Designing a minibinder for an IrrE N-terminal-like protein

The target is an IrrE N-terminal-like domain-containing protein from Eubacteriales, possibly just one domain of it.

Target sequence: MKIEETVNILGTDYNISVNTKPLERDADGLCIPYSKQLLICPVAHIADEIETTEGKEKAFKETVRHEVIHAFFMESGLPELSNNESVVNWLAIQFPKMQKTFEELGVEE

The site is mostly helical, with some strand and loop, and mixes aromatic and aliphatic side chains with polar and charged ones. The binder is a helical protein of 94 residues.

Starting design: SSSSSKEKKSLARQIINALDNISKYPSKSDRMAMFQLLFVLLVYILADDDDDTEESLNEAFEKIAAKLKEIAKNGGDIEALIKYMKELAAKVLQ

The two are predicted to dock like this:
């Protein structure tokens, strides 16, 4: 239901929206840091080769994480990391598992 | 000696710099998010890069996570965890 929304990333507000514009660049999502925009394709249009609704929903959530990670790296002054698609993609896949581990560690302080 | 090695050294320098600056984020949740991202990236650069990296990444993750748990159980705070992560990244530069 989130067609358009504001998210705060390290003190900077980004507009995150669901639309098909990334398909024009043959992508499931786009991070446009200079205009503070994150664009994510609708679930139905994510990765056409994925046949299940569950798989498409997982791919959608992963795409959101991927674009948000780009923005985090840009806002933290790490553009070389933001430009490394292999690193960003790997982080987007693994972050939920790592986050669960950090909760178990209790290292909020 | 490979181009992968040069890339990992560049990433290691960026990780150290980011860890040095993590306290500048006023929000605890922002600091924790950056800490978590830098930990995952550190796992990435410390993994063996010879073949399929998933098994290597899982091994590196478990070793580093176990050490962080040990530091925390011995009374270490977030600064001690950051120091350990910086020491690991610095070894990539050697």
């Amino acid at each position: 239901m989130k067609i358009e929304e504001t998210v705060n990333i390290l003190g900077t507000d980004y507009n995150i929206s669901v639309n098909t514009k990334p398909l024009e660049r043959d992508a499931d999502g786009l991070c446009i840091p200079y205009s503070k925009q994150l664009l994510i394709c609708p679930v139905a249009h994510i990765a056409d080769e994925i046949e299940t609704t569950e798989g498409k929903e997982k791919a959608f959530k992963e795409t959101v994480r991927h674009e948000v990670i780009h923005a985090f790296f840009m806002e933290s002054g790490l553009p070389e990391l933001s430009n490394n698609e292999s690193v960003v993609n790997w982080l987007a896949i693994q972050f939920p598992k790592m986050q669960k581990t950090f909760e178990e560690l209790g290292v909020e302080e | 000696s490979s181009s992968s090695s040069k890339e990992k050294k560049s990433l290691a320098r960026q990780i150290i710099n980011a860890l040095d600056n993590i306290s500048k984020y006023p929000s605890k949740s922002d600091r924790m998010a950056m800490f978590q991202l830098l930990f995952v990236l550190l796992v990435y650069i410390l993994a063996d890069d010879d073949d399929d990296t998933e098994e290597s990444l899982n091994e590196a993750f478990e070793k580093i996570a176990a050490k962080l748990k040990e530091i925390a159980k011995n009374g270490g705070d977030i600064e001690a965890l950051i120091k350990y992560m910086k020491e690991l990244a610095a070894k990539v530069l050697q």

Nothing here comes from an experiment: all structures and effects on binding are computed. Each trial mutates the working design, the best binder so far, and is compared with it.

Trial 1. Q: What does N21K do in the binder's first helix? A: It is predicted to be neutral. A positive charge replaces an amide, but neither version can be placed reliably on the target. The start remains the working design.

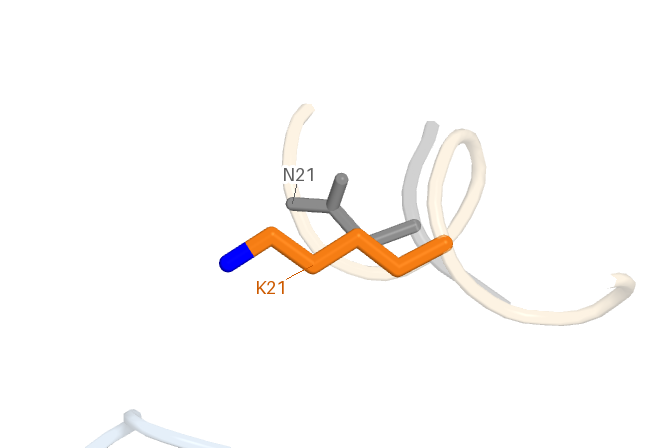
N21K has no target residue near enough to draw; close-ups show old side chains in gray, new ones in orange and target residues in blue. Each close-up shows one of several predicted models, with close polar atoms joined by dashes; the text follows the consensus of the predictions, so the two can differ.

Trial 2. Q: What about L11M, also in helix 1? A: Predicted binding is about the same. Trading branched leucine for flexible methionine leaves the binding position uncertain, and leucine stays.

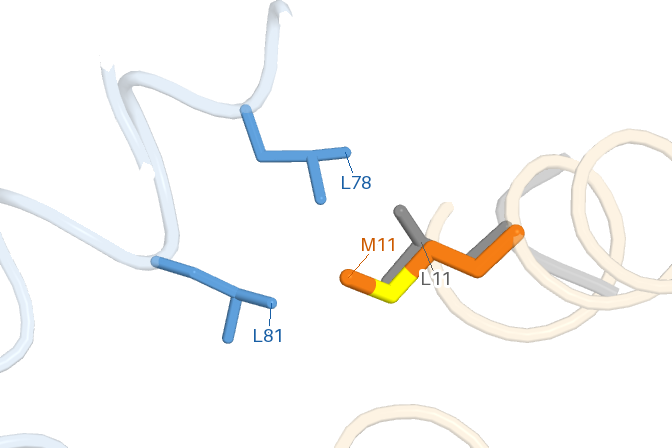
L11M beside target Leu78 and Leu81, with the old binder laid onto the new pose.

Trial 3. Q: How does F39Y, in helix 2, fare? A: It is level by the score and is not kept. With or without the hydroxyl, there is no dependable interface to interpret.

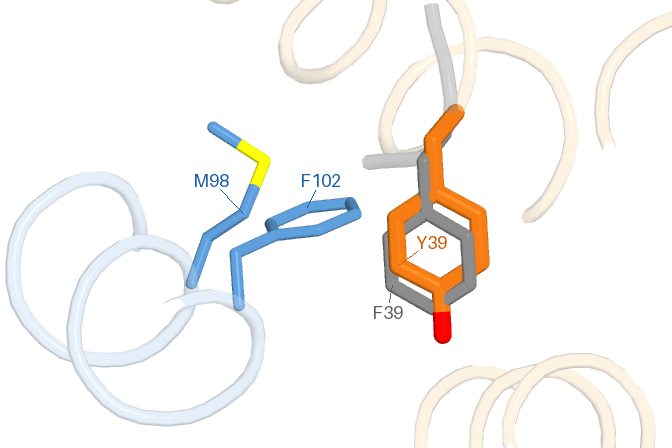
F39Y with target Met98 and Phe102.

Trial 4. Q: What follows from L57K, in helix 3? A: The variant is predicted to bind better and becomes the working design. A credible pose emerges, with binder Lys57 against target Trp90. Lysine may suit this spot because its carbon chain can lie along the ring while its charge stays in water.

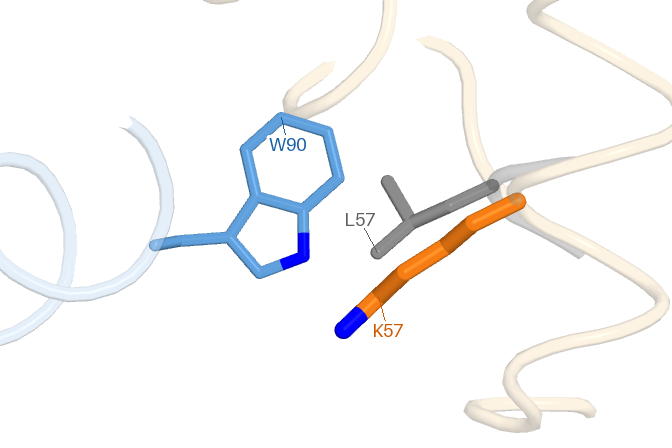
L57K with target Trp90.

Trial 5. Q: What happens with M34L + V40G, both in helix 2? A: Predicted binding is much stronger, and both are carried forward. The leucine keeps methionine's contact with target Ser76 but not Leu10, whose backbone now hydrogen-bonds to binder Asp30. Where valine pressed against target Trp90, Leu91, Gln94 and Met98, glycine makes only glancing contact. Removing bulk may let the helix settle better, though neither mutation is tested alone.

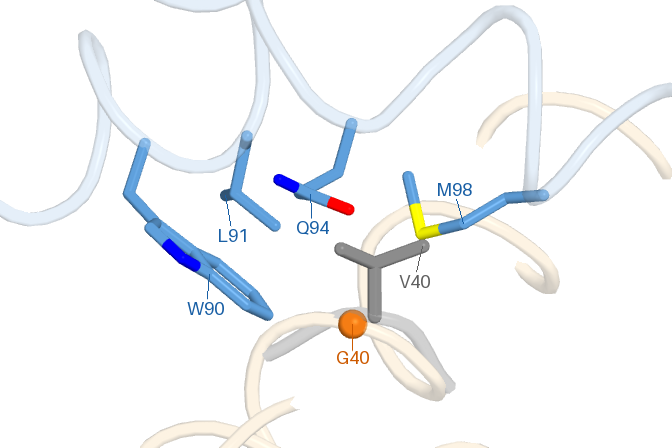
V40G with target Trp90, Leu91, Gln94 and Met98.

Trial 6. Q: And Q14I + A65H + G76W, in helix 1, helix 3 and a loop? A: The set is predicted to be strongly deleterious and is dropped. Isoleucine cannot make glutamine's hydrogen bond to target Glu80, and binder Leu11 leaves target Leu81. The histidine meets target Thr101 and the tryptophan merely grazes target Val107, apparently poor compensation.

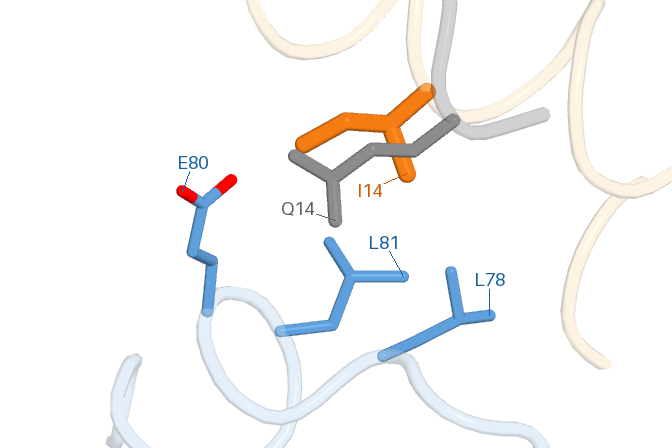
Q14I with target Leu78, Glu80 and Leu81.

Trial 7. Q: What comes of Y25F + F35I + Y44M, the first in a loop and the others in helix 2? A: They are predicted to be beneficial and join the working design. Each keeps its target partners: Leu10 and Ser76 for the phenylalanine, Phe102 for the isoleucine, Val87 and Trp90 for the methionine. Binder Pro26 now reaches target Gly11, and binder Leu41 reaches target Phe73 and Leu91, suggesting that the trimmer side chains together allow a closer fit.

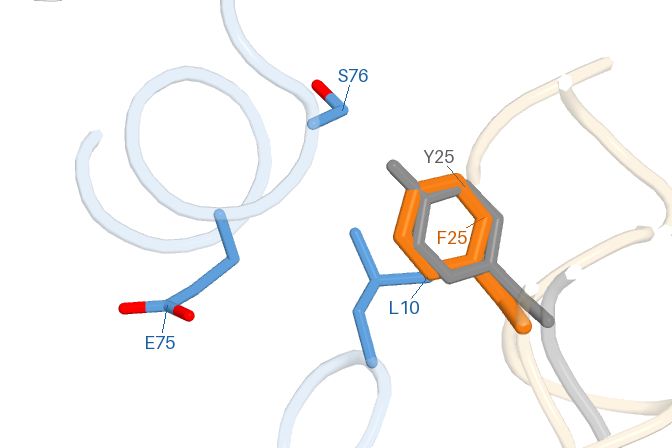
Y25F with target Leu10, Glu75 and Ser76.

Trial 8. Q: What is the effect of F61M, in helix 3? A: It is predicted to be harmless but no improvement, so phenylalanine stays. The ring rests on target Lys97 and Met98, while methionine touches target Trp90, Gln94 and Lys97. One set of contacts seems to substitute for the other.

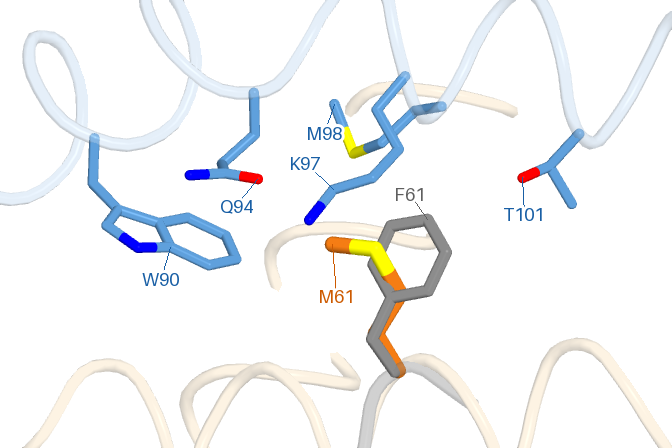
F61M with target Trp90, Gln94, Lys97 and Met98.

Trial 9. Q: How does Q14V + K57Y, in helices 1 and 3, compare? A: It is inferior by the score and is set aside. Valine trades target Leu78 for Glu80 and Leu81, while tyrosine stays on target Trp90. Binder Asp30 loses its hydrogen bond to the target backbone, so part of the cost may arise away from the mutations.

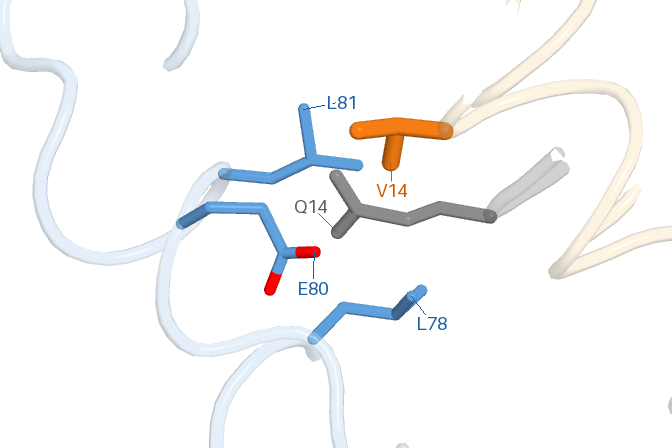
Q14V with target Leu78, Glu80 and Leu81.

Trial 10. Q: What about L38Q + V43Q + L81I, across helices 2 and 4? A: Predicted binding is much weaker, and none is kept. Binder position 38 stays marginal to the interface, position 43 still meets target Trp90, and the isoleucine adds target Phe102 to Val107. These contacts hardly explain the drop; burying polar glutamines may be costly.

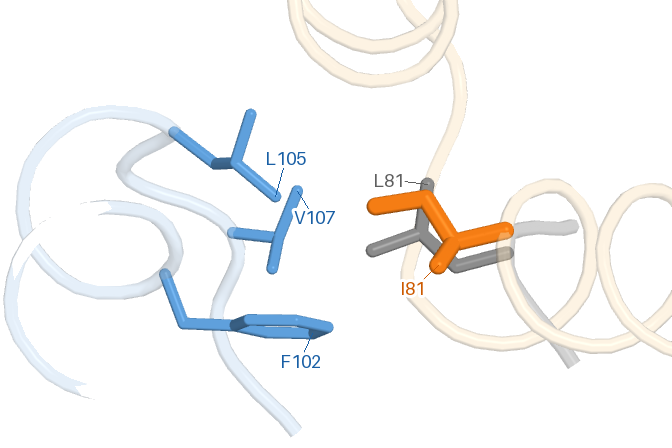
Binder L81I with target Phe102, Leu105 and Val107.

Trial 11. Q: Where does K28R + A72L, in helices 2 and 3, lead? A: The pair is predicted to bind far worse and is discarded. Arginine adds hydrogen bonds to the backbone of target Val107 and Glu109, and leucine reaches target Val107 as well as Leu105. Yet binder Gln14, Pro26 and Asp30 all lose interactions, as though the larger side chains shift the binder.

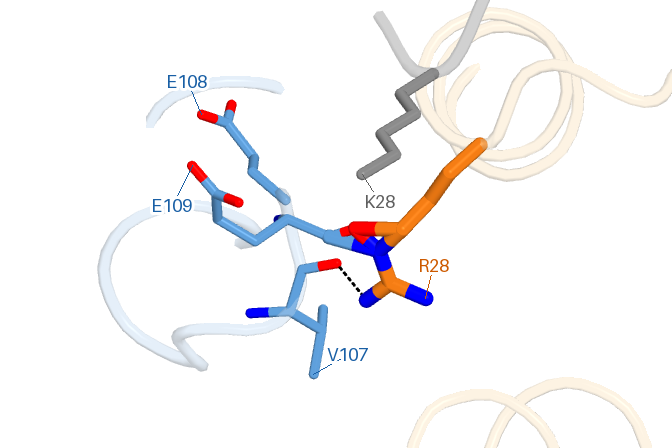
K28R with target Val107, Glu108 and Glu109.

Trial 12. Q: What does D30I + L81V do in helices 2 and 4? A: It is predicted to be very harmful, so the working design stands. Isoleucine preserves aspartate's packing against target Leu10 and Phe72, but its side chain cannot hydrogen-bond, a plausible cost. Valine moves from target Val107 to Phe102. A new hydrogen bond from binder Gly40's backbone to target Trp90 does not rescue the pair.

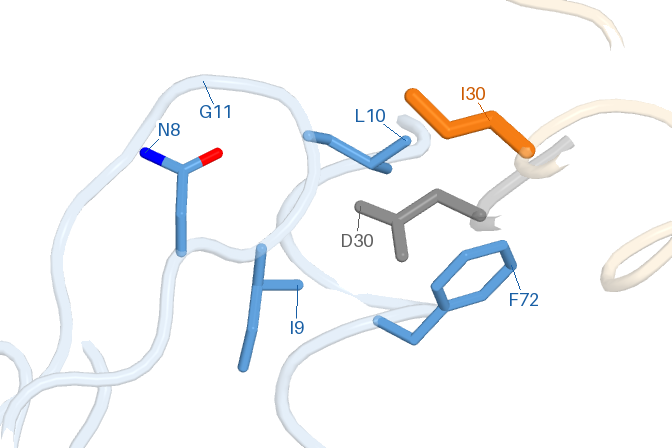
D30I with target Ile9, Leu10, Gly11 and Phe72.

Trial 13. Q: How does L11F + N58S + L68Q, in helices 1 and 3, turn out? A: It is far inferior by the score and is dropped. Phenylalanine adds target Val87 to Leu81, but the shorter serine loses asparagine's hydrogen bond to target Lys97, and glutamine gives up leucine's packing against target Phe102 and Leu105. Helix 3 probably loses much of its grip.

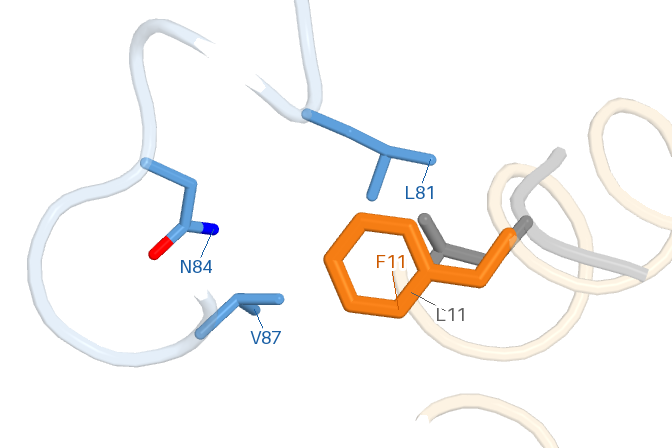
L11F with target Leu81, Asn84 and Val87.

Trial 14. Q: What of L11Y + D30N + L37Y, in helices 1 and 2? A: This variant is predicted to bind much worse and is rejected. It has no reliable pose. Binder Leu37 normally sits among target Ile69, Phe72, Phe73, Leu91 and Phe95, where tyrosine may be too large and polar. The other mutations could also disturb contacts with target Leu81 and Leu10.

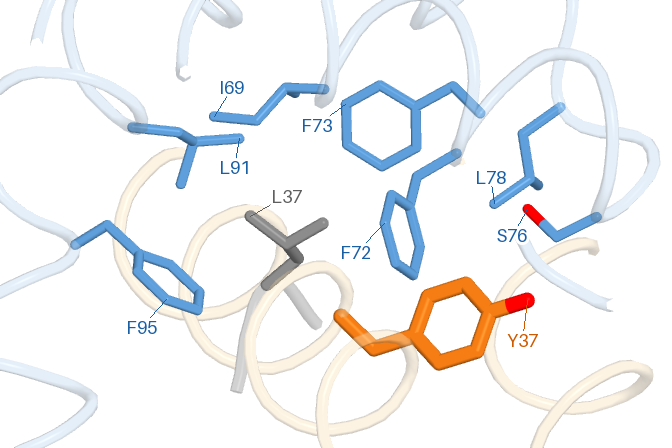
L37Y laid onto the earlier design's pose, among target Ile69, Phe72, Phe73, Leu91 and Phe95.

Trial 15. Q: And Q36N + D77S + I78V, in helix 2, a loop and helix 4? A: Predicted binding is far weaker, and the set is left behind. The shorter amide swaps target Gln99 for Met98, serine still only brushes target Val107, and valine settles against target Glu108 and Glu109. Binder Pro26 leaves target Gly11, but these modest shifts do not clearly explain the result.

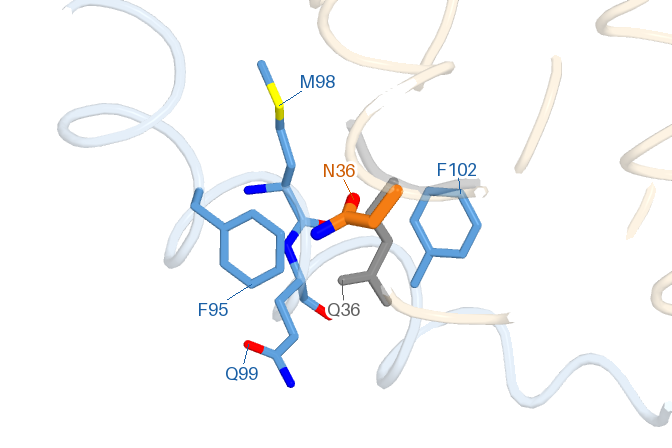
Q36N with target Phe95, Met98, Gln99 and Phe102.

Trial 16. Q: What happens with F61L + L81R, in helices 3 and 4? A: The pair is predicted to be highly deleterious and is not adopted. Leucine exchanges target Lys97 for Thr101. Arginine replaces packing against target Val107 with hydrogen bonds to the backbone there and at Glu109. Binder Ile35 and Gln36 lose contacts, so the long, charged side chain may disrupt neighboring packing.

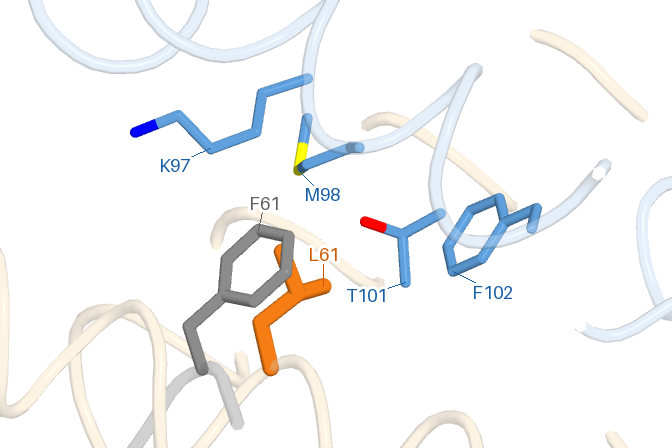
F61L with target Lys97, Met98, Thr101 and Phe102.

Trial 17. Q: How does F39L + F61W + D77W fare, in helix 2, helix 3 and a loop? A: By the score it is markedly inferior, so nothing changes. Binder position 39 loses target Met98 and position 61 loses target Lys97, while position 77 gains packing against target Val107. A contact at the edge apparently cannot offset losses elsewhere.

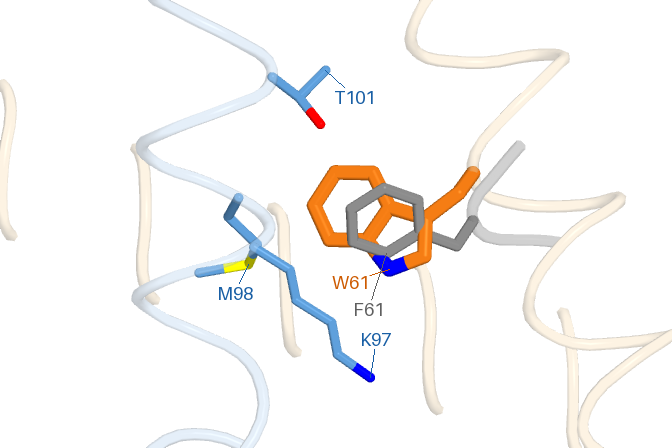
F61W with target Lys97, Met98 and Thr101.

Trial 18. Q: What results from K28N + K69I, in helices 2 and 3? A: They are predicted to be very harmful and are not kept. Asparagine still touches target Glu109, and isoleucine touches target Glu104 and Leu105, but the salt bridge to Glu104 is gone. Removing positive charges beside these glutamates is a likely cause.

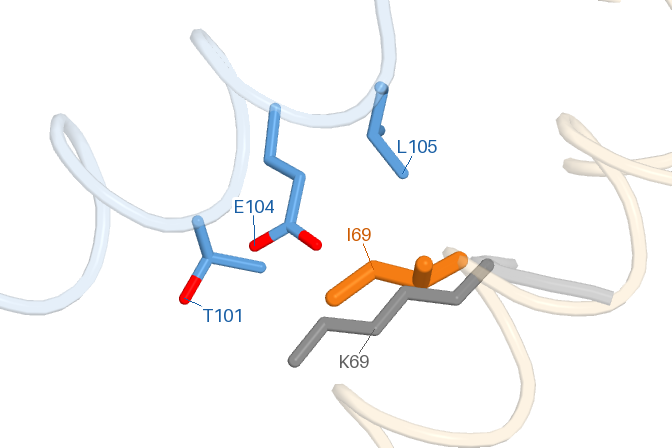
K69I with target Thr101, Glu104 and Leu105.

The best design overall comes from trial 7 and carries Y25F + M34L + F35I + V40G + Y44M + L57K. It is predicted to bind far better than the start, with a confidently modelled interface.

Final design: SSSSSKEKKSLARQIINALDNISKFPSKSDRMALIQLLFGLLVMILADDDDDTEESKNEAFEKIAAKLKEIAKNGGDIEALIKYMKELAAKVLQ

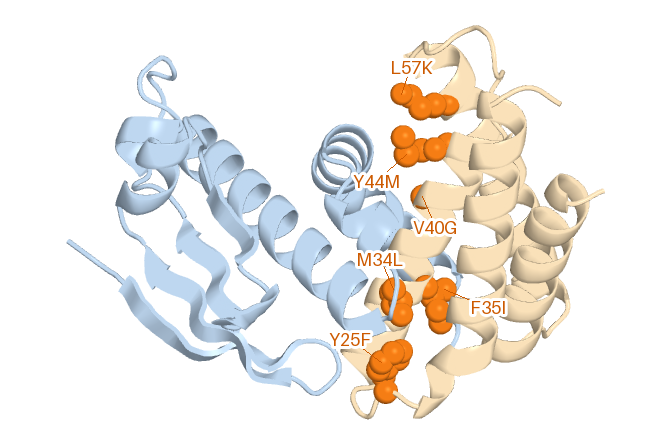
The final complex, with the target pale blue, the binder pale orange and side chains that differ from the start as orange spheres.

What does this target want from a binder? The predictions favor a largely hydrophobic face on helix 2: Leu37 in the target's aromatic pocket, Leu41 beside it, Ile35 and Phe39 on target Phe102, and Val43 and Met44 on target Trp90. Modest size appears useful, including glycine at binder position 40. On helix 3, they favor Lys57 against target Trp90 and hydrophobic Leu68 against target Phe102 and Leu105, while position 61 accepts phenylalanine or methionine.

Around this core, the predictions favor polar partners: binder Asp30 for the backbone of target Leu10, Asn58 for target Lys97, Lys69 for target Glu104, and Lys28 and Arg31 for target Glu109. They disfavor polar replacements for the binder's aliphatic residues at 37, 38, 43, 68 and 81, branched hydrophobics at 14, and bulk that gains local contacts while sacrificing others. Since most mutations come in groups, these preferences for single positions remain largely inferences.